# Side-chain choices for a minibinder against profilin

How do you cover a patch of hydrocarbon that has charges all around it? Our target, profilin, presents a helix and a neighboring strand rich in alanine, isoleucine and other nonpolar residues, with glutamates and lysines along the edges. A binder has to deal with both kinds of chemistry at close quarters.

The target sequence: MAEGVRNAAPLSITPARLVMDGEEWVPATWADSLANALREKQRSQQSHSHQFAAIHDLWANLPLRHANAPYAASAEAFRKHGLIATGHCDVETIAFESKEQACAAAPFIAKLARKAEGYALVVVRDALVVCSTPHSQSYKAMGKERFHQSKADVLGWGEEMLGVK

Our starting minibinder, 67 residues long: SSKEIIELLREMYDTLVNNAGMSPRKAAEMAASHLEDVGIPFEIIEDTDDVMVIEFPDGGRLPLPTN

Structure prediction before any mutation:
Amino acid sequence: MAEGVRNAAPLSITPARLVMDGEEWVPATWADSLANALREKQRSQQSHSHQFAAIHDLWANLPLRHANAPYAASAEAFRKHGLIATGHCDVETIAFESKEQACAAAPFIAKLARKAEGYALVVVRDALVVCSTPHSQSYKAMGKERFHQSKADVLGWGEEMLGVK
Amino acid sequence: SSKEIIELLREMYDTLVNNAGMSPRKAAEMAASHLEDVGIPFEIIEDTDDVMVIEFPDGGRLPLPTN
């Protein structure tokens, strides 16, 4: 019965994308997320898709100064960057004999990590390449408590980065 | 698919060895280490003074000179 991905929703303020809210997909527009948040503040704050939709809306409203950042490429990249920024990540450090070697390797390390994990933050520090990759964000990978905390953490990071809070 | 991974790793190896002065042994070892770091399944089926051969689950093979 899944409602597939499409832009058939009755509201057309922004292009509709679906995000998961518990077991169902809902539109991921800023207007929908704001309206849902206002209605739900009197009920519960544990809605999964409420937080994902809000994260998506932050990405969709990124100022132009962020447009070329790796996390601006998609809502998924933005969310995954937030996981790294809030510590829900694995960090691997690769030592080289020189900064020149580290700089030469870093683009390839980044490409492979992104191919394997979907997103990676790779920085060169002296002769080190530091590669951070986000944890999988699901009940299976994190358990219920960490999963909910990780969503709240990413939302808080996005709000602070964009100056909404 | 392993084909894209193999091409990426070969390009990285060539860049490190030919342009950045990394020893072939270390470049091959770094390639294997990074595969493990990112969780891509592979097996080293040969590791001699002359070559390291990395094999992926689909049977794709990447020979990397070590000298």
């Amino acid at each position: 019965m899944a409602e597939g991905v499409r832009n058939a929703a009755p509201l057309s303020i922004t292009p509709a994308r679906l995000v998961m809210d518990g077991e169902e997909w809902v539109p991921a527009t800023w207007a929908d997320s704001l309206a849902n948040a206002l209605r739900e503040k009197q009920r519960s704050q544990q809605s999964h898709s409420h937080q994902f939709a809000a994260i998506h809306d932050l990405w969709a409203n990124l100022p132009l100064r962020h447009a070329n950042a790796p996390y601006a490429a998609s809502a998924e990249a933005f969310r995954k960057h937030g996981l790294i920024a809030t510590g829900h990540c694995d960090v691997e450090t690769i030592a080289f004999e020189s900064k020149e070697q580290a700089c030469a390797a870093a683009p390839f390390i980044a490409k492979l990590a992104r191919k394997a994990e979907g997103y990676a933050l790779v920085v060169v520090r002296d002769a080190l390449v530091v590669c951070s990759t986000p944890h999988s964000q699901s009940y299976k990978a994190m358990g219920k408590e960490r999963f909910h905390q990780s969503k709240a953490d990413v939302l808080g990071w996005g709000e602070e980065m964009l100056g909404v809070k | 698919s392993s084909k894209e991974i193999i091409e990426l790793l070969r390009e990285m190896y060539d860049t490190l060895v030919n342009n950045a002065g990394m020893s072939p042994r270390k470049a091959a070892e770094m390639a294997a280490s990074h595969l493990e770091d990112v969780g891509i399944p592979f097996e080293i089926i040969e590791d001699t003074d002359d070559v390291m051969v990395i094999e992926f689950p689909d049977g794709g093979r990447l020979p990397l000179p070590t000298n």

All structures and binding outcomes here are computer predictions, not measurements.

At the start, the binder's first helix lies against the target's Phe108, Leu112 and Lys115, while its second reaches from Glu92 and Phe96 across to Ile109 and Ala116. Every residue we meet numbered 92 or higher is the target's, and the lower numbers are the binder's. Each candidate is made from the running best and compared with it.

1. We begin with A20Q+K26R, which is computed to be favorable. Ala20 touched only the target's Gln101, whereas Gln20 adds a backbone hydrogen bond there and reaches Ala104. Arg26 keeps the lysine's salt bridge to Glu97, rests against that residue, and hydrogen-bonds to the backbone of Ala95. Longer polar side chains seem to suit this edge, though we cannot divide the credit. Both swaps enter the running best.

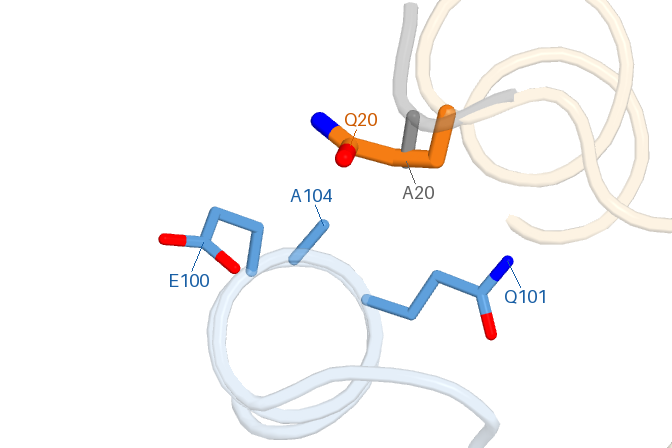
A20Q beside the target's Glu100, Gln101 and Ala104, with the old side chain in gray, the new one in orange and target residues in blue. These views use one predicted model apiece and draw its polar contacts as dashes; the description keeps to bonds found in a majority of the models.

2. Next comes L16Q+V38E, a large predicted loss. Leu16 lay against the target's Phe96 and Ala105, and Val38 against Ala113 and Ala116. The candidate has no reliable placement on the target, so we cannot read its contacts. Both swaps bring polar groups to nonpolar surfaces, and either could be responsible.

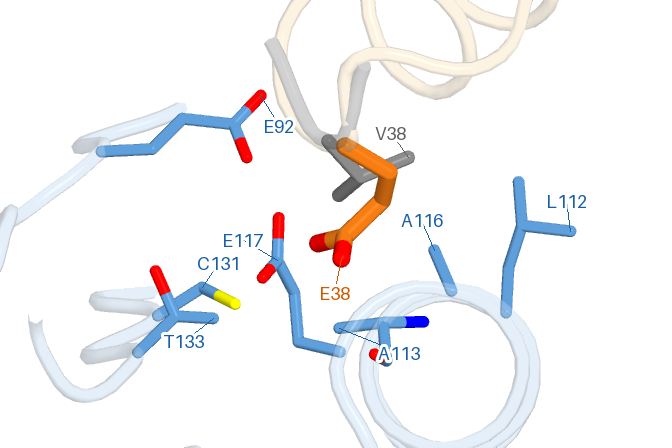
V38E laid onto the earlier design's pose, near the target's Leu112, Ala113, Ala116 and Glu117.

3. L16D on its own is predicted to be very harmful, and the binding geometry becomes uncertain. Aspartate is shorter than leucine and carries a charge. Beside Phe96 and Ala105, it would probably have to shed water with no positive partner to repay the cost.

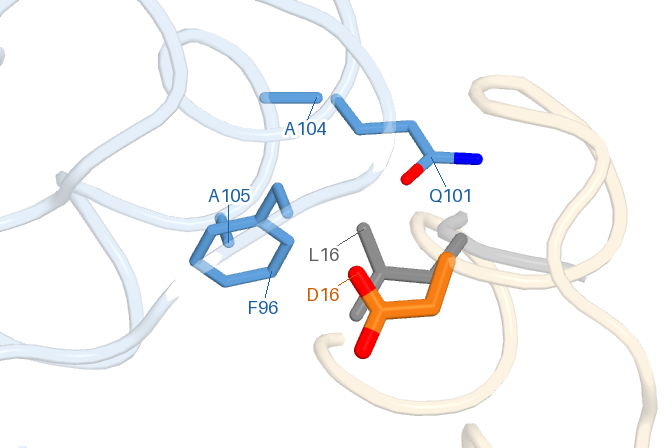
L16D laid onto the earlier design's pose, with the target's Phe96, Gln101, Ala104 and Ala105.

4. What about an aromatic ring there? L16F is computed to be strongly unfavorable, and no convincing complex emerges. So being hydrophobic is not enough. The space that leucine occupies between Phe96 and Ala105 may be the wrong size or shape for a rigid ring.

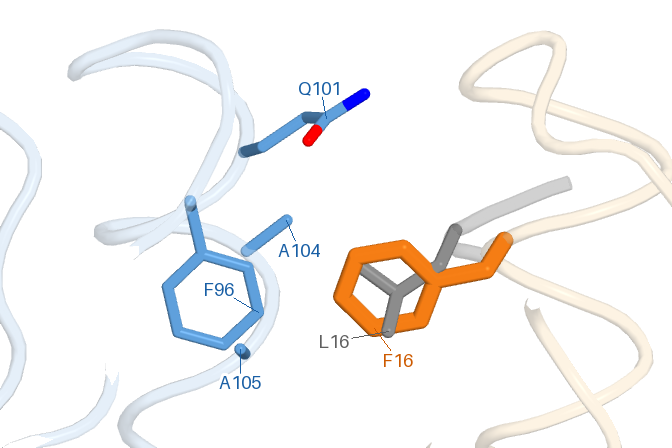
L16F with the target's Phe96, Gln101, Ala104 and Ala105.

5. I5E+Q20S changes both ends of the first helix and gives a large predicted loss. Ile5 covered the target's Leu112 and Lys115, while Gln20 met Gln101 and Ala104. The new contacts cannot be trusted. Glutamate may cover Leu112 poorly, and serine has less reach than glutamine, but this pair does not separate the two effects.

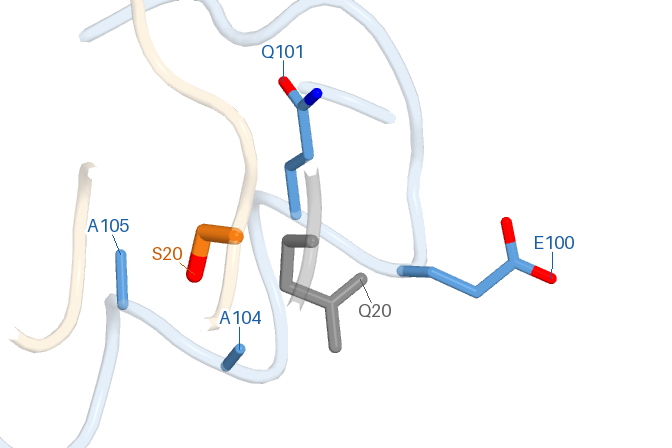
Q20S near the target's Glu100, Gln101, Ala104 and Ala105.

6. In the middle of that helix, M12F is computed to be unfavorable. The ring keeps methionine's contact with Phe108 and adds Ile109, and the binder's Val38 picks up Leu112. However, Leu16 leaves Ala105 and Met22 leaves Gln101. Making room for the ring appears to disturb the fit farther along.

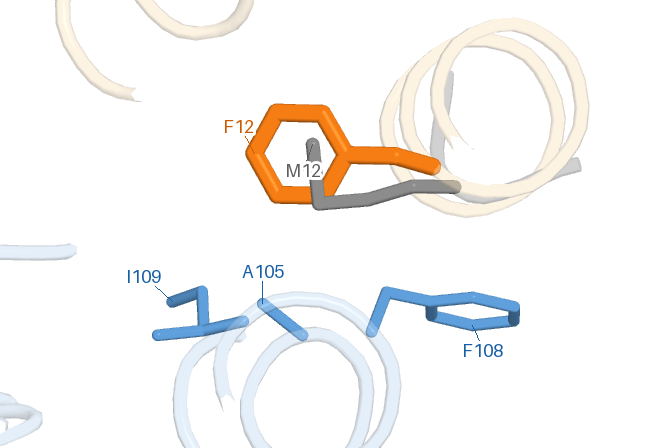
M12F with the target's Ala105, Phe108 and Ile109.

7. L16N+M22I is predicted to be very harmful, leaving no dependable picture of the complex. Leu16 and Met22 both leaned on the target's Phe96. Asparagine makes one of those partners short and polar, while isoleucine makes the other branched and less flexible. Either might spoil the packing around that ring.

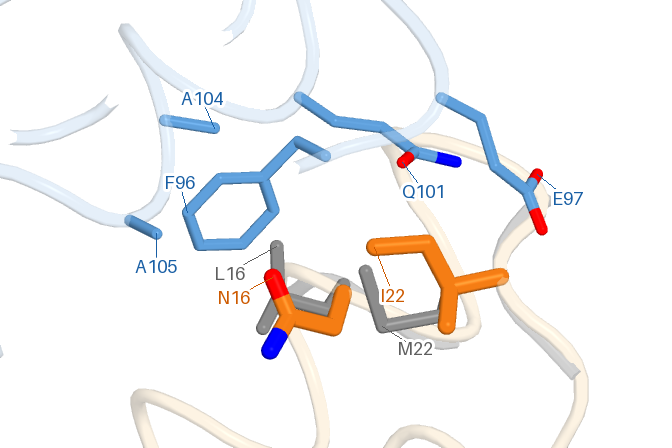
L16N+M22I laid onto the earlier design's pose, near the target's Phe96, Gln101 and Ala105.

8. Now we shorten two side chains with E11S+I40V, and the result is a large predicted loss. Glu11 rested on the target's Phe108, and Ile40 covered Leu112 and Ala116. Smaller residues may leave those surfaces exposed, though with the binder's position unresolved we cannot say which matters.

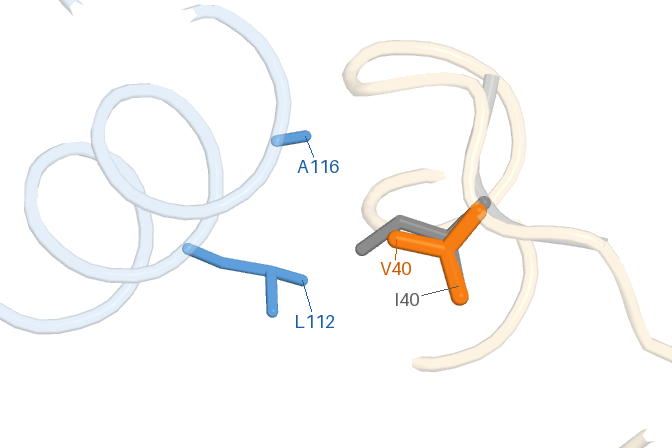
I40V laid onto the earlier design's pose, beside the target's Leu112 and Ala116.

9. The single swap I5R is computed to be strongly unfavorable, and the binder finds no clear seat. Arginine would replace a compact hydrocarbon against Leu112 and bring positive charge toward Lys115. Since the candidate with glutamate here also fared badly, lost nonpolar packing is a plausible common cause.

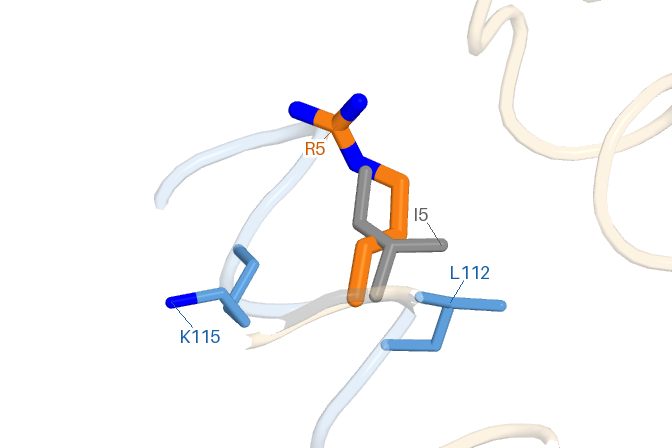
I5R beside the target's Leu112 and Lys115.

10. Back at position 12, M12W is a predicted loss. Tryptophan extends beyond Phe108 to Ile109 and Leu112, but the binder's Met22 lets go of Gln101 and its Ile40 lets go of Leu112. As with phenylalanine, the added bulk seems to gain local contact at the expense of packing elsewhere.

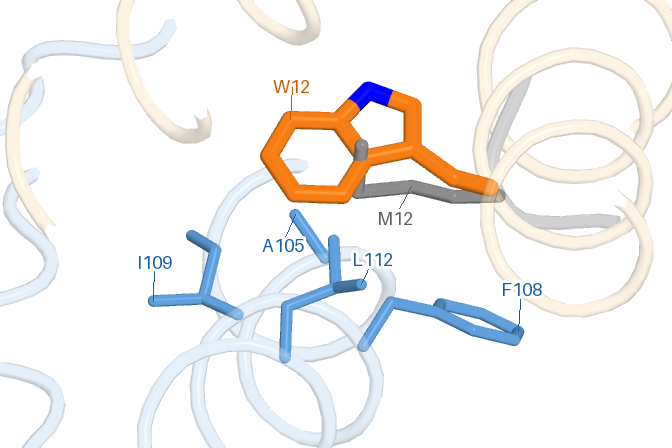
M12W with the target's Ala105, Phe108, Ile109 and Leu112.

11. On the second helix, H34V brings a large predicted gain. His34 hydrogen-bonded to Glu92 and the backbone of Ile109, and lay against Ile109 and Leu112. Valine keeps only the packing with Ile109. Around it, Met12 gains Ala105 and Asp37 gains Ile94, while Leu16 loses Ala105 and Val38 loses Ala116. The contacts alone do not explain the result. Perhaps histidine's hydrogen bonds never repaid the cost of burying a polar ring. This candidate becomes the running best.

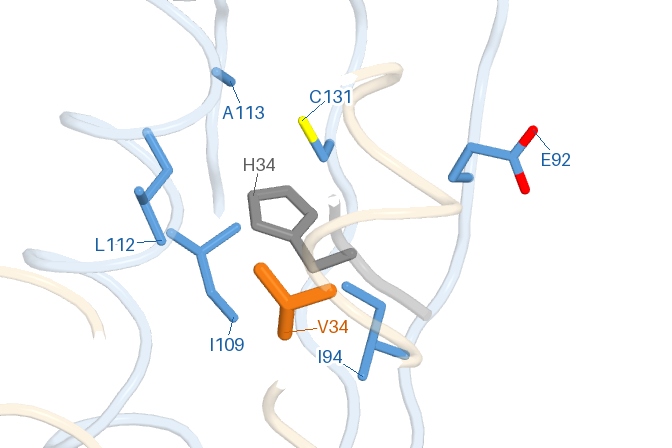
H34V among the target's Glu92, Ile94, Ile109 and Leu112.

12. I40L is predicted to be harmless, with essentially no change. Leucine covers Leu112 and Ala116 just as isoleucine did, which probably explains the tie. Elsewhere, the target's Lys115 trades Ile5 for Leu8, Met22 slips off Phe96, and Met30 slips off Ile94. The running best keeps Ile40.

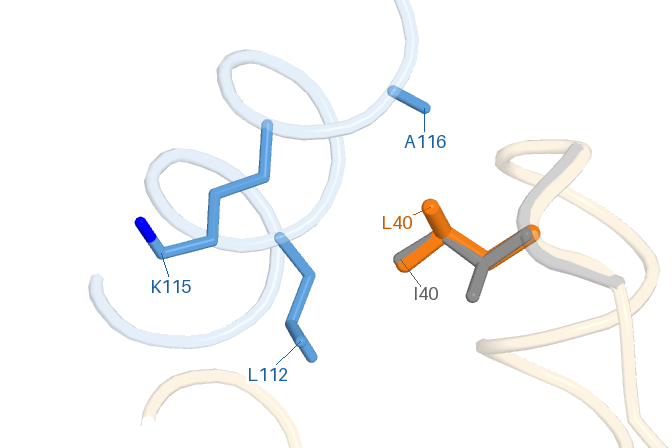
I40L beside the target's Leu112, Lys115 and Ala116.

13. L8Y+V38T introduces two hydroxyl groups and is computed to be strongly unfavorable. Tyr8 keeps leucine's contacts with Lys111 and Leu112, while Thr38 holds Ala113 but gives up Leu112. Met22 and Met30 also part from Phe96 and Ile94, respectively. We might suspect threonine's polarity in a nonpolar spot, but neither swap is tested alone.

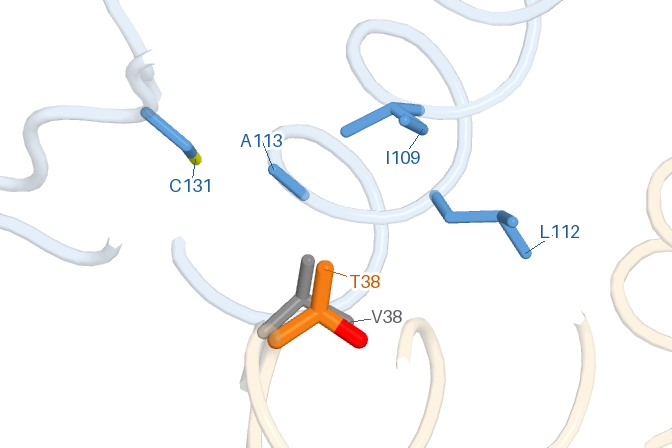
V38T near the target's Ile109, Leu112, Ala113 and Cys131.

14. With E11S+M22R we get a large predicted loss and no trustworthy arrangement of the two proteins. Serine may fall short of Phe108, which Glu11 touched. Arginine brings a charge to where Met22 met Phe96 and Gln101. Both candidates containing E11S do poorly, but each carries a second swap.

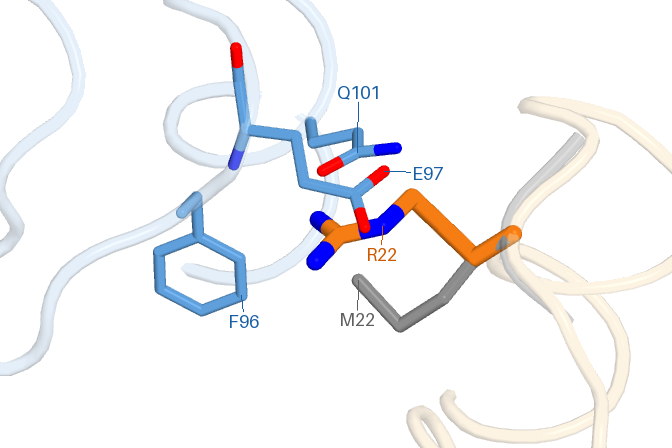
M22R laid onto the earlier design's pose, near the target's Phe96, Glu97 and Gln101.

15. M12E+R26K is predicted to be very harmful, and its interface is left undefined. Arg26 lay against Glu97, where lysine already made a salt bridge in the starting design. Suspicion therefore falls more on Glu12, which would put a charge where methionine touched Ala105 and Phe108, although that remains an inference.

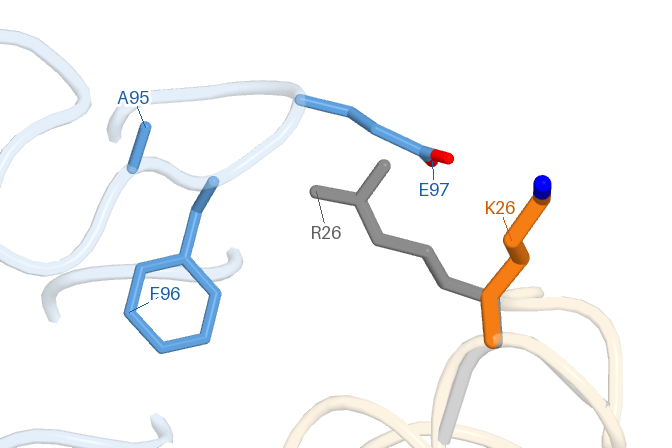
R26K laid onto the earlier design's pose, beside the target's Ala95, Phe96 and Glu97.

16. M22F+V34I keeps both positions nonpolar and is computed to be strongly unfavorable. Met22 sat against Phe96 and Gln101, and Val34 against Ile109. Each replacement is bulkier, so crowding is possible, but the modelled complex is too uncertain to show it.

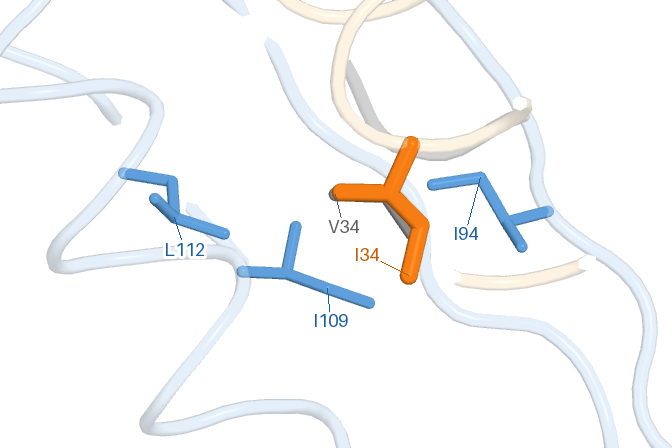
V34I with the target's Ile94, Ile109 and Leu112.

17. Now take L8W+D37K, a predicted gain. Trp8 keeps Lys111 and Leu112 and extends to Lys115, and a broad ring can lie well along the hydrocarbon stems of lysines. Asp37 held a negative charge near the target's Glu92, whereas Lys37 forms a salt bridge with it and still touches Ile94. Glu4 loses its packing with Lys115, and Met22 loses Phe96. Either swap could supply the gain, and both join the running best.

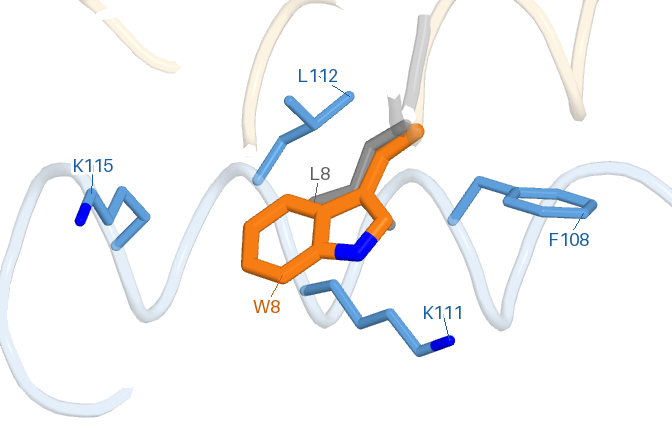
L8W among the target's Phe108, Lys111, Leu112 and Lys115.

18. I5L+M12G is predicted to be very harmful, with no well-defined binding mode. Leucine alters the shape that Ile5 presented to Leu112 and Lys115. Glycine removes the side chain that covered Ala105 and Phe108, and it also tends to destabilize helices. It is the likelier cause, though the pair cannot establish that.

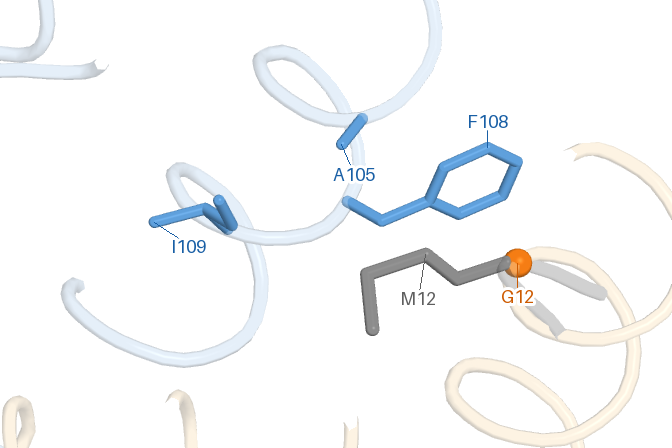
M12G laid onto the earlier design's pose, near the target's Ala105, Phe108 and Ile109.

19. E4Y gives a large predicted loss. Tyrosine touches Lys115 but cannot make glutamate's salt bridge, and the binder shifts. Trp8 and Leu9 now meet Phe108, and Glu11 pairs with Lys111. Meanwhile Ile5 loses both Leu112 and Lys115, and Leu9 loses Leu112. The original charge pair may help hold this helix in register.

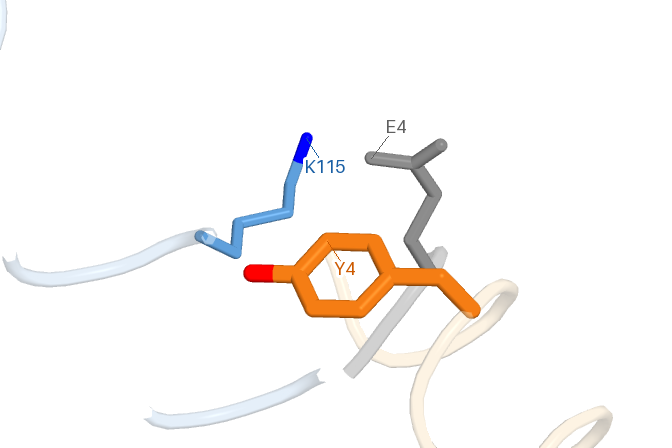
E4Y beside the target's Lys115.

The best design overall is candidate 17, which carries L8W+A20Q+K26R+H34V+D37K and shows a large predicted gain over the start.

Its sequence: SSKEIIEWLREMYDTLVNNQGMSPRRAAEMAASVLEKVGIPFEIIEDTDDVMVIEFPDGGRLPLPTN

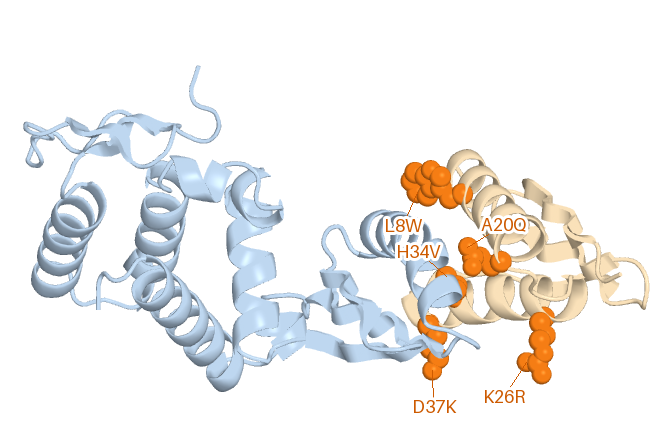
The whole final complex, with the target in pale blue, the binder in pale orange and the side chains that differ from the start as orange spheres.

So what does this target want? In the center, the predictions favor nonpolar side chains of moderate size. The binder's Val34 sits against the target's Ile94 and Ile109, and H34V is the one swap computed to be helpful on its own. Met12 covers Ala105 and Phe108, and Leu16 meets Phe96. Ile5, Val38 and Ile40 gather around Leu112, with leucine doing about as well at position 40.

At the rim, the predictions favor complementary charges: Glu4 opposite the target's Lys115, Arg26 opposite Glu97, and Lys37 opposite Glu92. The rim also accommodates Trp8 by Lys111 and Lys115, and Gln20 by Gln101. Of these, only position 4 is tested alone, so the support for the others comes from paired swaps.

The predictions argue against aromatic rings at positions 12 and 16, aspartate at 16, arginine at 5, and giving up the salt bridge at 4. Less directly, the paired swaps warn against polar residues at 12 and 38 and against trimming the side chains over Phe108. The favored binder has a closely fitted hydrocarbon center, bordered by charges opposite to the target's own.